Shaping an antibody against a bacterial transcriptional repressor

The surface this antibody covers on its target, a bacterial transcriptional repressor, has two main parts. One is a helical face that mixes leucines with charged side chains, and the other is a stretch of loops dotted with prolines and histidines. The binder is an Fv, the paired heavy and light variable domains. All structures and binding effects described here come from computation, and none has been measured.

The target sequence: MKRGNSSHDAETAELLRRVGLRLTGSRRYVLEALLQSGHPLSHQELLGRRDSLRFDRVTIYRALLALKRKGLVHDVKGTDGIRRFGAHPTDLPHCPGNHAHFLCRRCGRMFCLTESPLPWVEVPAGTTVEGKQMVVYGLCPQCARREND

The starting antibody: VH: EVQLQESGPSLVKPSQTLSLTCSVTGDSILLVYQSWIRKFPGNKLEYMGYIFGYVQTYYHPSLKSRISITRDTSKNQHYLQLSSVTTEDTATYYCANNGLKYWGEGTLVTVSA VL: DIVLTQSPATLSVTPGDSVSLSCRASQSIDNYLHWYQQKSHESPRLLIKYATERLSGIPSRFSGSGSGTDFTLSINSVETEDFGMYFCQQSNSLPLTFGGGTKLEIK

Here is the predicted structure of the unmutated complex.
Amino acid sequence: MKRGNSSHDAETAELLRRVGLRLTGSRRYVLEALLQSGHPLSHQELLGRRDSLRFDRVTIYRALLALKRKGLVHDVKGTDGIRRFGAHPTDLPHCPGNHAHFLCRRCGRMFCLTESPLPWVEVPAGTTVEGKQMVVYGLCPQCARREND
Amino acid sequence: EVQLQESGPSLVKPSQTLSLTCSVTGDSILLVYQSWIRKFPGNKLEYMGYIFGYVQTYYHPSLKSRISITRDTSKNQHYLQLSSVTTEDTATYYCANNGLKYWGEGTLVTVSA
Amino acid sequence: DIVLTQSPATLSVTPGDSVSLSCRASQSIDNYLHWYQQKSHESPRLLIKYATERLSGIPSRFSGSGSGTDFTLSINSVETEDFGMYFCQQSNSLPLTFGGGTKLEIK
């Protein structure tokens, strides 16, 4: 089984060190999985990935929490009530708040709609806005084909 | 300290593809947006788009049909390709990251016959 | 797209003067407004982030204020190295957009 590219491992290790997290296999695994996915993953999806073999559910969840506590990972709650986790930019406070996400109600996968900017929303005078999120839900193309069959 | 440098041709003919490379040194760029911006004659700045992580991209809607931003997974480099260029694409092209805190030196690209 | 309108287009001043540069957004952008300086033949330099937060190494004569739609960059006692272009940029919504710039020039 091929391990990650050595340049990817070095970048991940440096990032963890900079935020004061001890380098562990589970933290590397979670962060790399989220980066390779390119979209938010649930705790269950992280457990279902092939390379999760050495880590139990609690270890993966604690890695997610440690990464989230240090601002490397954020969560998006789907309309199904399930949290999904994505890599968080270290300098920008509003990712993924600048784009919509799509949730497939059949397969439960969530995708970033990075080319769909969030609409402007007028708020009452004096309001402090701390974030915006938009989740679009329905059937992904694959699940839509299955229901039409 | 993060340093960025653009490289690529300074002259491109109309209808060709403009290809630029941004090389980043100094620090990890894994969880920051890697952006391209251009400055037209007359001092107008236009944000072109970004890549985040390995695969997540955003493109300005006016460029969406012609732009590609990609990354070499084995290098600290990301690339801009802009197809079907015209003289209106003549500009100084910058790469930037970290919320547009760090900028490259810029490279002037002229599109002419 | 969020339009940022900067005024005035040009400020002609003598070193030692204090100035204010205006940036108005076409809709509320909260505090997601940033200020840049660009001198001839140089890359943009970030001065102020999130409307009011001066970056490390930026002289204290630069300050930012405002929120929502109206923002101001103030320069107390302009020095000769301050002449050049000033841009505002919003990060509330994609695409990121820049103002048209204010040229600060010697009278």

Numbering runs sequentially along each chain, without an antibody scheme. H: and L: mark the heavy and light chains, and residues without a prefix belong to the target. Each step makes one or two swaps in the reference, the best design so far, and is compared with it.

What happens with asparagine in place of H:Ile29 and tryptophan in place of H:Tyr33, both in CDR-H1? Predicted binding stays about level, so the reference stands. The isoleucine only grazes Glu11, whereas the asparagine rests against Glu14. The larger ring keeps Pro89 and Leu92 and trades Cys95 for Asp91. The pose shifts too: H:Val32 gains Glu11 and Leu15, but H:Leu30 leaves Glu11 and Leu35, and H:Asp27 loses its salt bridge to Arg18. Gains and losses may simply cancel.

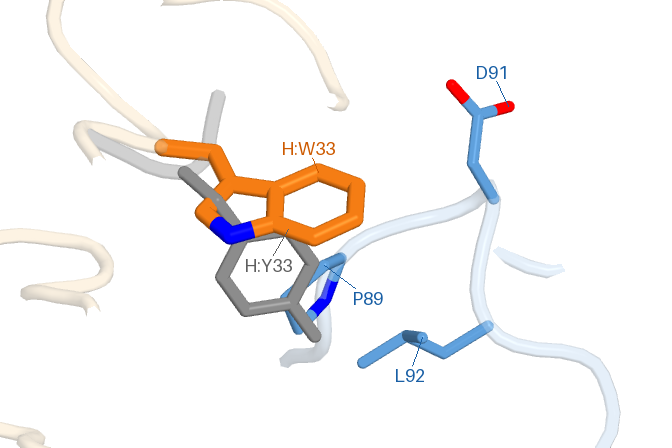
Tryptophan in place of H:Tyr33 near Pro89, Asp91 and Leu92, with the old binder laid onto the new pose, the old side chain gray, the new one orange and target residues blue. These views use one predicted model apiece and draw its polar contacts as dashes; the text counts only contacts that most of the models share.

How about glutamate in place of H:Tyr54 and serine in place of H:Thr57, in CDR-H2? The pair comes out far behind in the prediction and is dropped. No reliable pose emerges, so only the old contacts can guide us. The threonine merely brushes Thr114, but the tyrosine lies against His8, Glu32, Leu35 and Gln36 and hydrogen-bonds to Glu32. Removing that ring and putting a negative charge near Glu32 is a plausible cause, although the swaps are not separated.

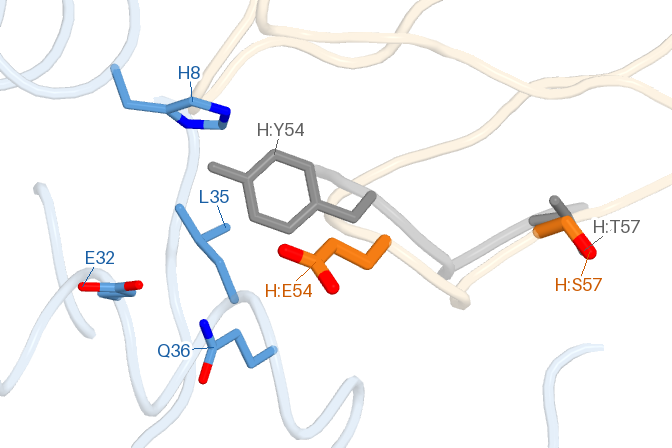
Glutamate in place of H:Tyr54 and serine in place of H:Thr57, with His8, Glu32, Leu35 and Gln36.

What does methionine in place of H:Ile29 do on its own? This design is predicted to bind more tightly and becomes the reference. A glancing touch on Glu11 turns into a backbone hydrogen bond. Meanwhile H:Leu30 reaches Leu15, H:Tyr33 bonds to the backbone of Gly97, and H:Tyr50 meets Pro96. Since the new bond at position 29 uses the main chain, the flexible, unbranched methionine probably helps by letting the loop settle.

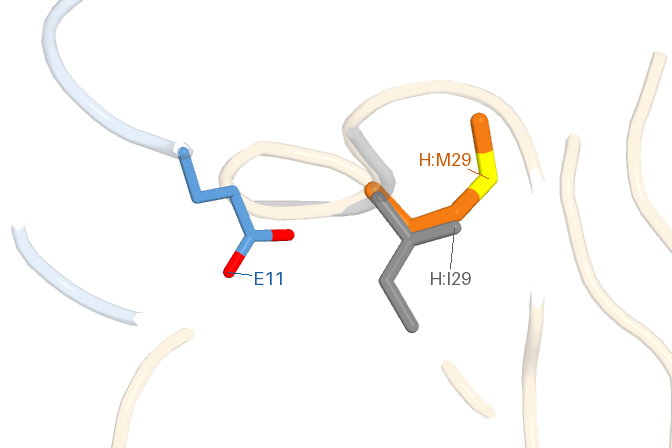
Methionine in place of H:Ile29, with Glu11.

Now take histidine in place of H:Val32 and serine in place of L:Asp30: does anything move? The prediction is essentially unchanged, and neither swap is kept. Like the valine, the histidine leans on Asp91, and it adds contact and a hydrogen bond with Thr90. In CDR-L1, the aspartate's faint touch on Trp120 disappears. An extra hydrogen bond need not pay, perhaps because polar groups must shed water to form it.

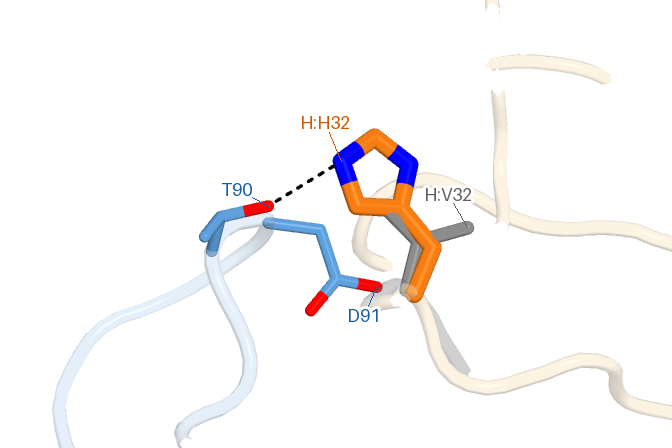
Histidine in place of H:Val32, with Thr90 and Asp91.

And in CDR-L3, what of isoleucine in place of L:Ser93 and phenylalanine in place of L:Leu94? Together they come out ahead in the prediction, and both enter the reference. The serine hardly reaches Cys95, while the isoleucine sits against Pro117. Position 94 exchanges Pro96 for Leu92. Elsewhere H:Gln56 gains a bond to the backbone of Gly38, though the recent Gly97 and Pro96 contacts go. Larger nonpolar side chains seem to suit these proline and leucine surfaces, but neither swap can claim the credit alone.

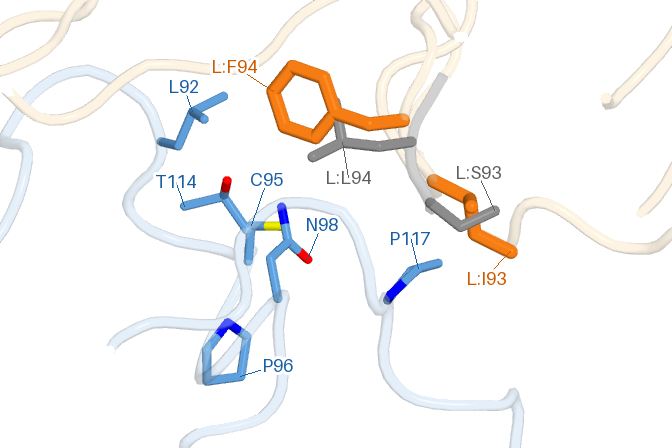
Phenylalanine in place of L:Leu94 and isoleucine in place of L:Ser93, with Leu92, Cys95, Pro96, Asn98, Thr114 and Pro117.

What follows from threonine in place of H:Val32 and, in CDR-H3, glutamate in place of H:Lys101? The variant is predicted to bind much more weakly and is set aside. Threonine touches Asp91 just as valine does, and position 101 has no lasting target contact in either form. H:Leu30 loses Leu15, H:Phe52 loses His88, and H:Tyr54 no longer rests on Glu32. The swapped residues' own contacts do not explain the drop, though the charge reversal could act indirectly.

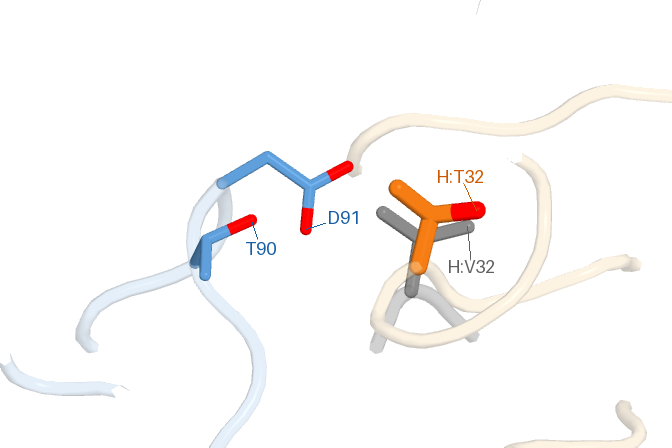
Threonine in place of H:Val32, with Thr90 and Asp91.

How does the design fare with asparagine in place of H:Tyr54 and isoleucine in place of L:Phe94? It falls far behind in the prediction, leaving the reference as it is. The short asparagine keeps Gln36 but gives up Leu35 and Glu32, including the hydrogen bond. The isoleucine leaves Leu92 and only skims Pro96 and Thr114. Two aromatic rings vanish at once, and the lost coverage at either site could be responsible.

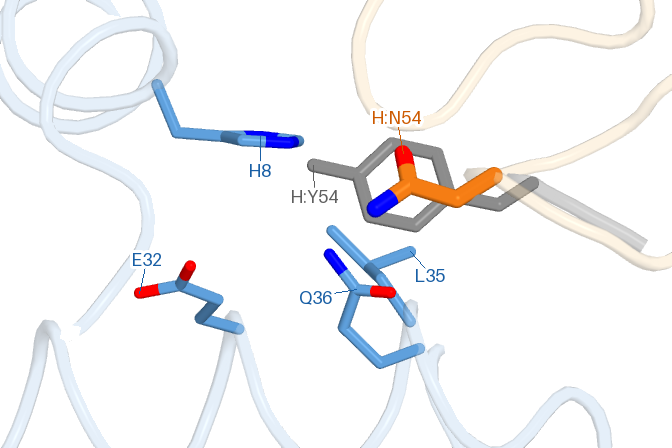
Asparagine in place of H:Tyr54, with His8, Glu32, Leu35 and Gln36.

Suppose we put lysine in place of H:Leu30 and leucine in place of H:Tyr54: what then? Much weaker binding is predicted, and both swaps are discarded. The model finds no trustworthy pose. H:Leu30 normally nestles against Glu11, Leu15 and Leu35, a largely oily patch where a charge would probably be costly. Leucine at 54 remains nonpolar but cannot hydrogen-bond to Glu32 through its side chain. Three different replacements of this tyrosine have now accompanied large predicted losses, though always with a second swap.

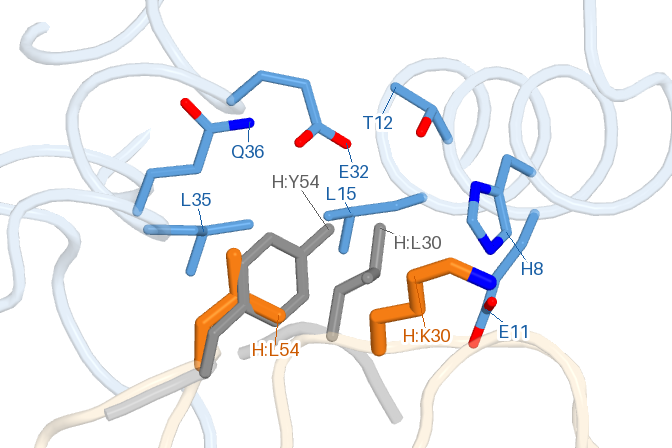
Leucine in place of H:Tyr54 and lysine in place of H:Leu30, laid onto the earlier design's pose, with His8, Glu11, Thr12, Leu15, Glu32, Leu35 and Gln36.

What if threonine in place of H:Val32 is paired with lysine in place of L:Asn31? This combination is predicted to bind more tightly, and it takes over as the reference. Position 32 still touches Asp91, neither residue at L:31 holds a steady contact, and L:Ser91 gains a backbone hydrogen bond to His94. These contacts say little about which swap helps. Still, the same threonine appeared with H:Glu101 on the same reference, which suggests that the glutamate drove that earlier loss.

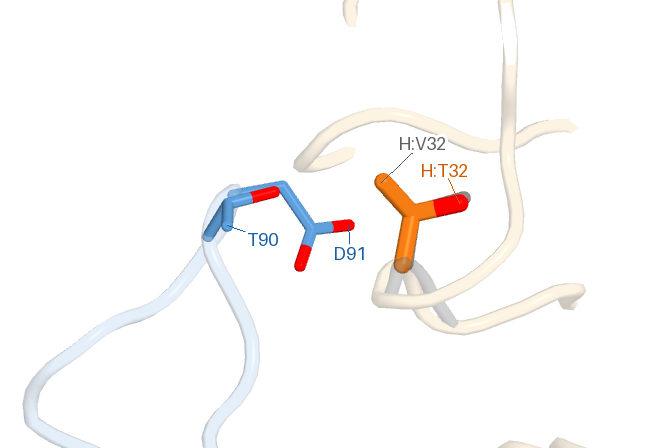
Threonine in place of H:Val32, with Thr90 and Asp91.

What is the effect of lysine in place of H:Tyr58, in CDR-H2? It comes out far behind in the prediction and is not kept. The tyrosine covers Thr114 and Glu115. One might expect lysine to pair with the glutamate, yet it loses that contact, staying on Thr114 and bonding to its backbone. H:Gln56 also lets go of Gly38 and Thr114, and L:Ser28 of Trp120. The broad ring apparently supports this edge as a slender, flexible chain cannot.

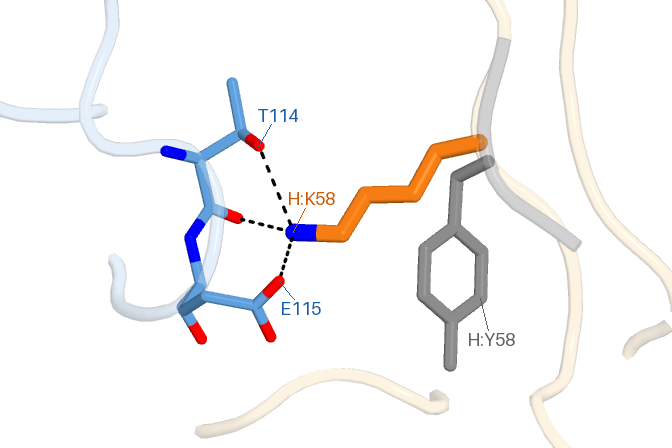
Lysine in place of H:Tyr58, with Thr114 and Glu115, the old binder laid onto the new pose.

In the same loop, how does serine in place of H:Phe52 fare? Predicted binding is far weaker, so the phenylalanine stays. Its ring lies on Ala87 and Pro89, and the serine variant cannot be placed with confidence. This single swap pins the loss on position 52, where a small polar group presumably leaves a nonpolar patch uncovered.

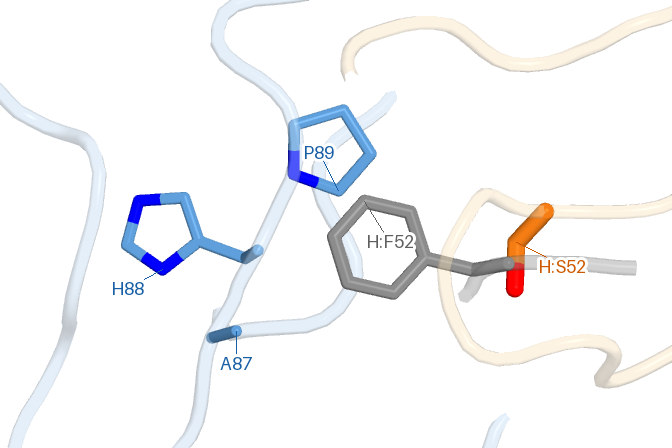
Serine in place of H:Phe52, with Ala87, His88 and Pro89.

What about phenylalanine in place of L:Tyr32 and threonine in place of L:Ser91? Chemically modest as they are, they put the design far behind in the prediction, and the reference holds. The ring at 32 still meets His94, but position 91 loses its backbone bond to that histidine. Heavy-chain contacts with Glu11, Gly38 and Thr114 also go. Threonine's extra methyl may crowd the loop, though the missing tyrosine hydroxyl could matter too.

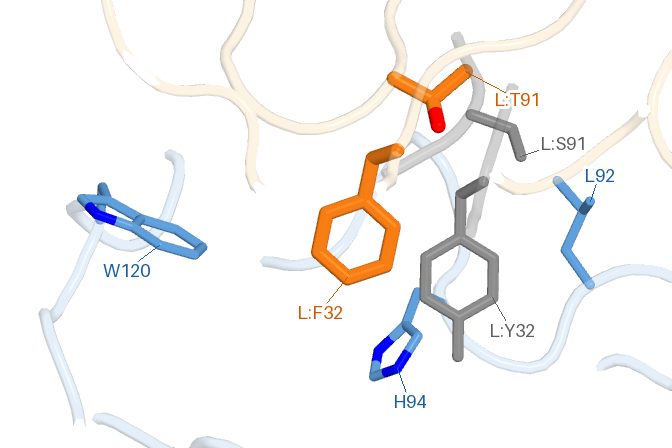
Threonine in place of L:Ser91 and phenylalanine in place of L:Tyr32, with Leu92, His94 and Trp120.

Where does serine in place of H:Asn98, in CDR-H3, leave us? The prediction shows no real difference, and the asparagine is retained. Its backbone hydrogen bond to Asp91 fades to a slight touch, so that bond appears to contribute little.

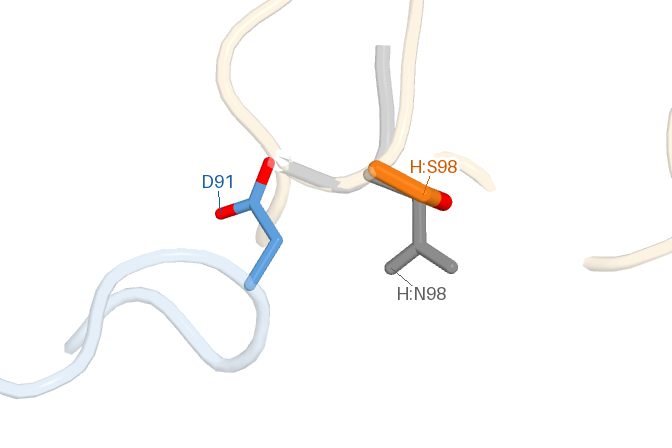
Serine in place of H:Asn98, with Asp91.

What comes of tryptophan in place of H:Ser28 and asparagine in place of H:Leu31? The design is predicted to bind more weakly and is passed over. Tryptophan preserves the serine's contact and hydrogen bond with Glu11. Asparagine keeps Leu15 and the main-chain pairing with Thr90, but loses Leu72 and another bond to Thr90. H:Met29 gains Arg18 while dropping its Glu11 bond. A polar amide among leucines is a likely cost, although the bulky tryptophan may also disturb the loop.

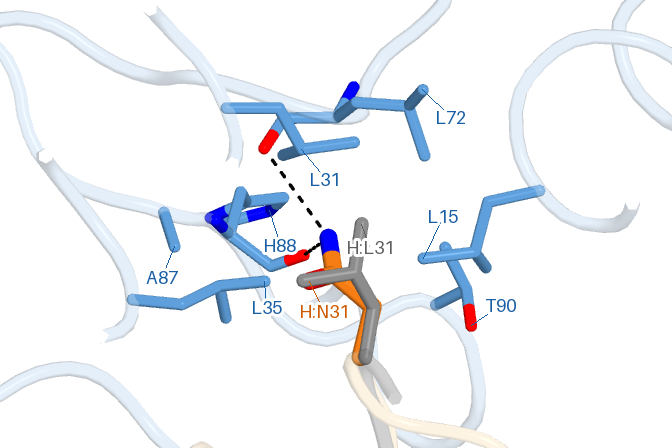
Asparagine in place of H:Leu31, with the target's Leu15, Leu31, Leu35, Leu72, Ala87, His88 and Thr90.

The best design overall therefore carries H:Met29, H:Thr32, L:Lys31, L:Ile93 and L:Phe94, the last now resting on Cys95. Its interface is modelled with confidence, and it is predicted to bind far more tightly than the starting antibody.

Its sequence: VH: EVQLQESGPSLVKPSQTLSLTCSVTGDSMLLTYQSWIRKFPGNKLEYMGYIFGYVQTYYHPSLKSRISITRDTSKNQHYLQLSSVTTEDTATYYCANNGLKYWGEGTLVTVSA VL: DIVLTQSPATLSVTPGDSVSLSCRASQSIDKYLHWYQQKSHESPRLLIKYATERLSGIPSRFSGSGSGTDFTLSINSVETEDFGMYFCQQSNIFPLTFGGGTKLEIK

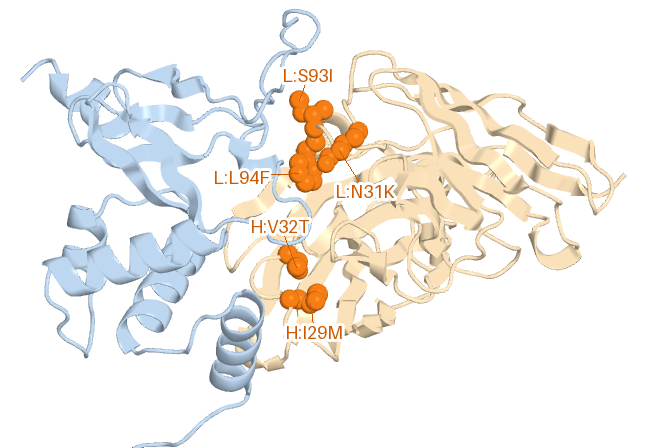
The whole final complex, with the target pale blue, the binder pale orange and side chains that differ from the start as orange spheres.

So what does this target want? The predictions favor aromatic rings in CDR-H2: phenylalanine at H:52 over Ala87 and Pro89, and tyrosine at H:58 over Thr114 and Glu115, each supported by a single swap. Paired swaps also point to tyrosine at H:54, covering Leu35 while bonding to Glu32, and to leucines at H:30 and H:31 against the target's leucine patch. Methionine is favored at H:29, as are large nonpolar side chains at L:93 and L:94, with serine left at L:91 beside His94. H:32 and H:98 look more forgiving.

The predictions argue against trading those rings or leucines for small polar or charged side chains, and probably against glutamate at H:101. A new hydrogen bond is no guarantee of a predicted gain, especially when it costs nonpolar contact.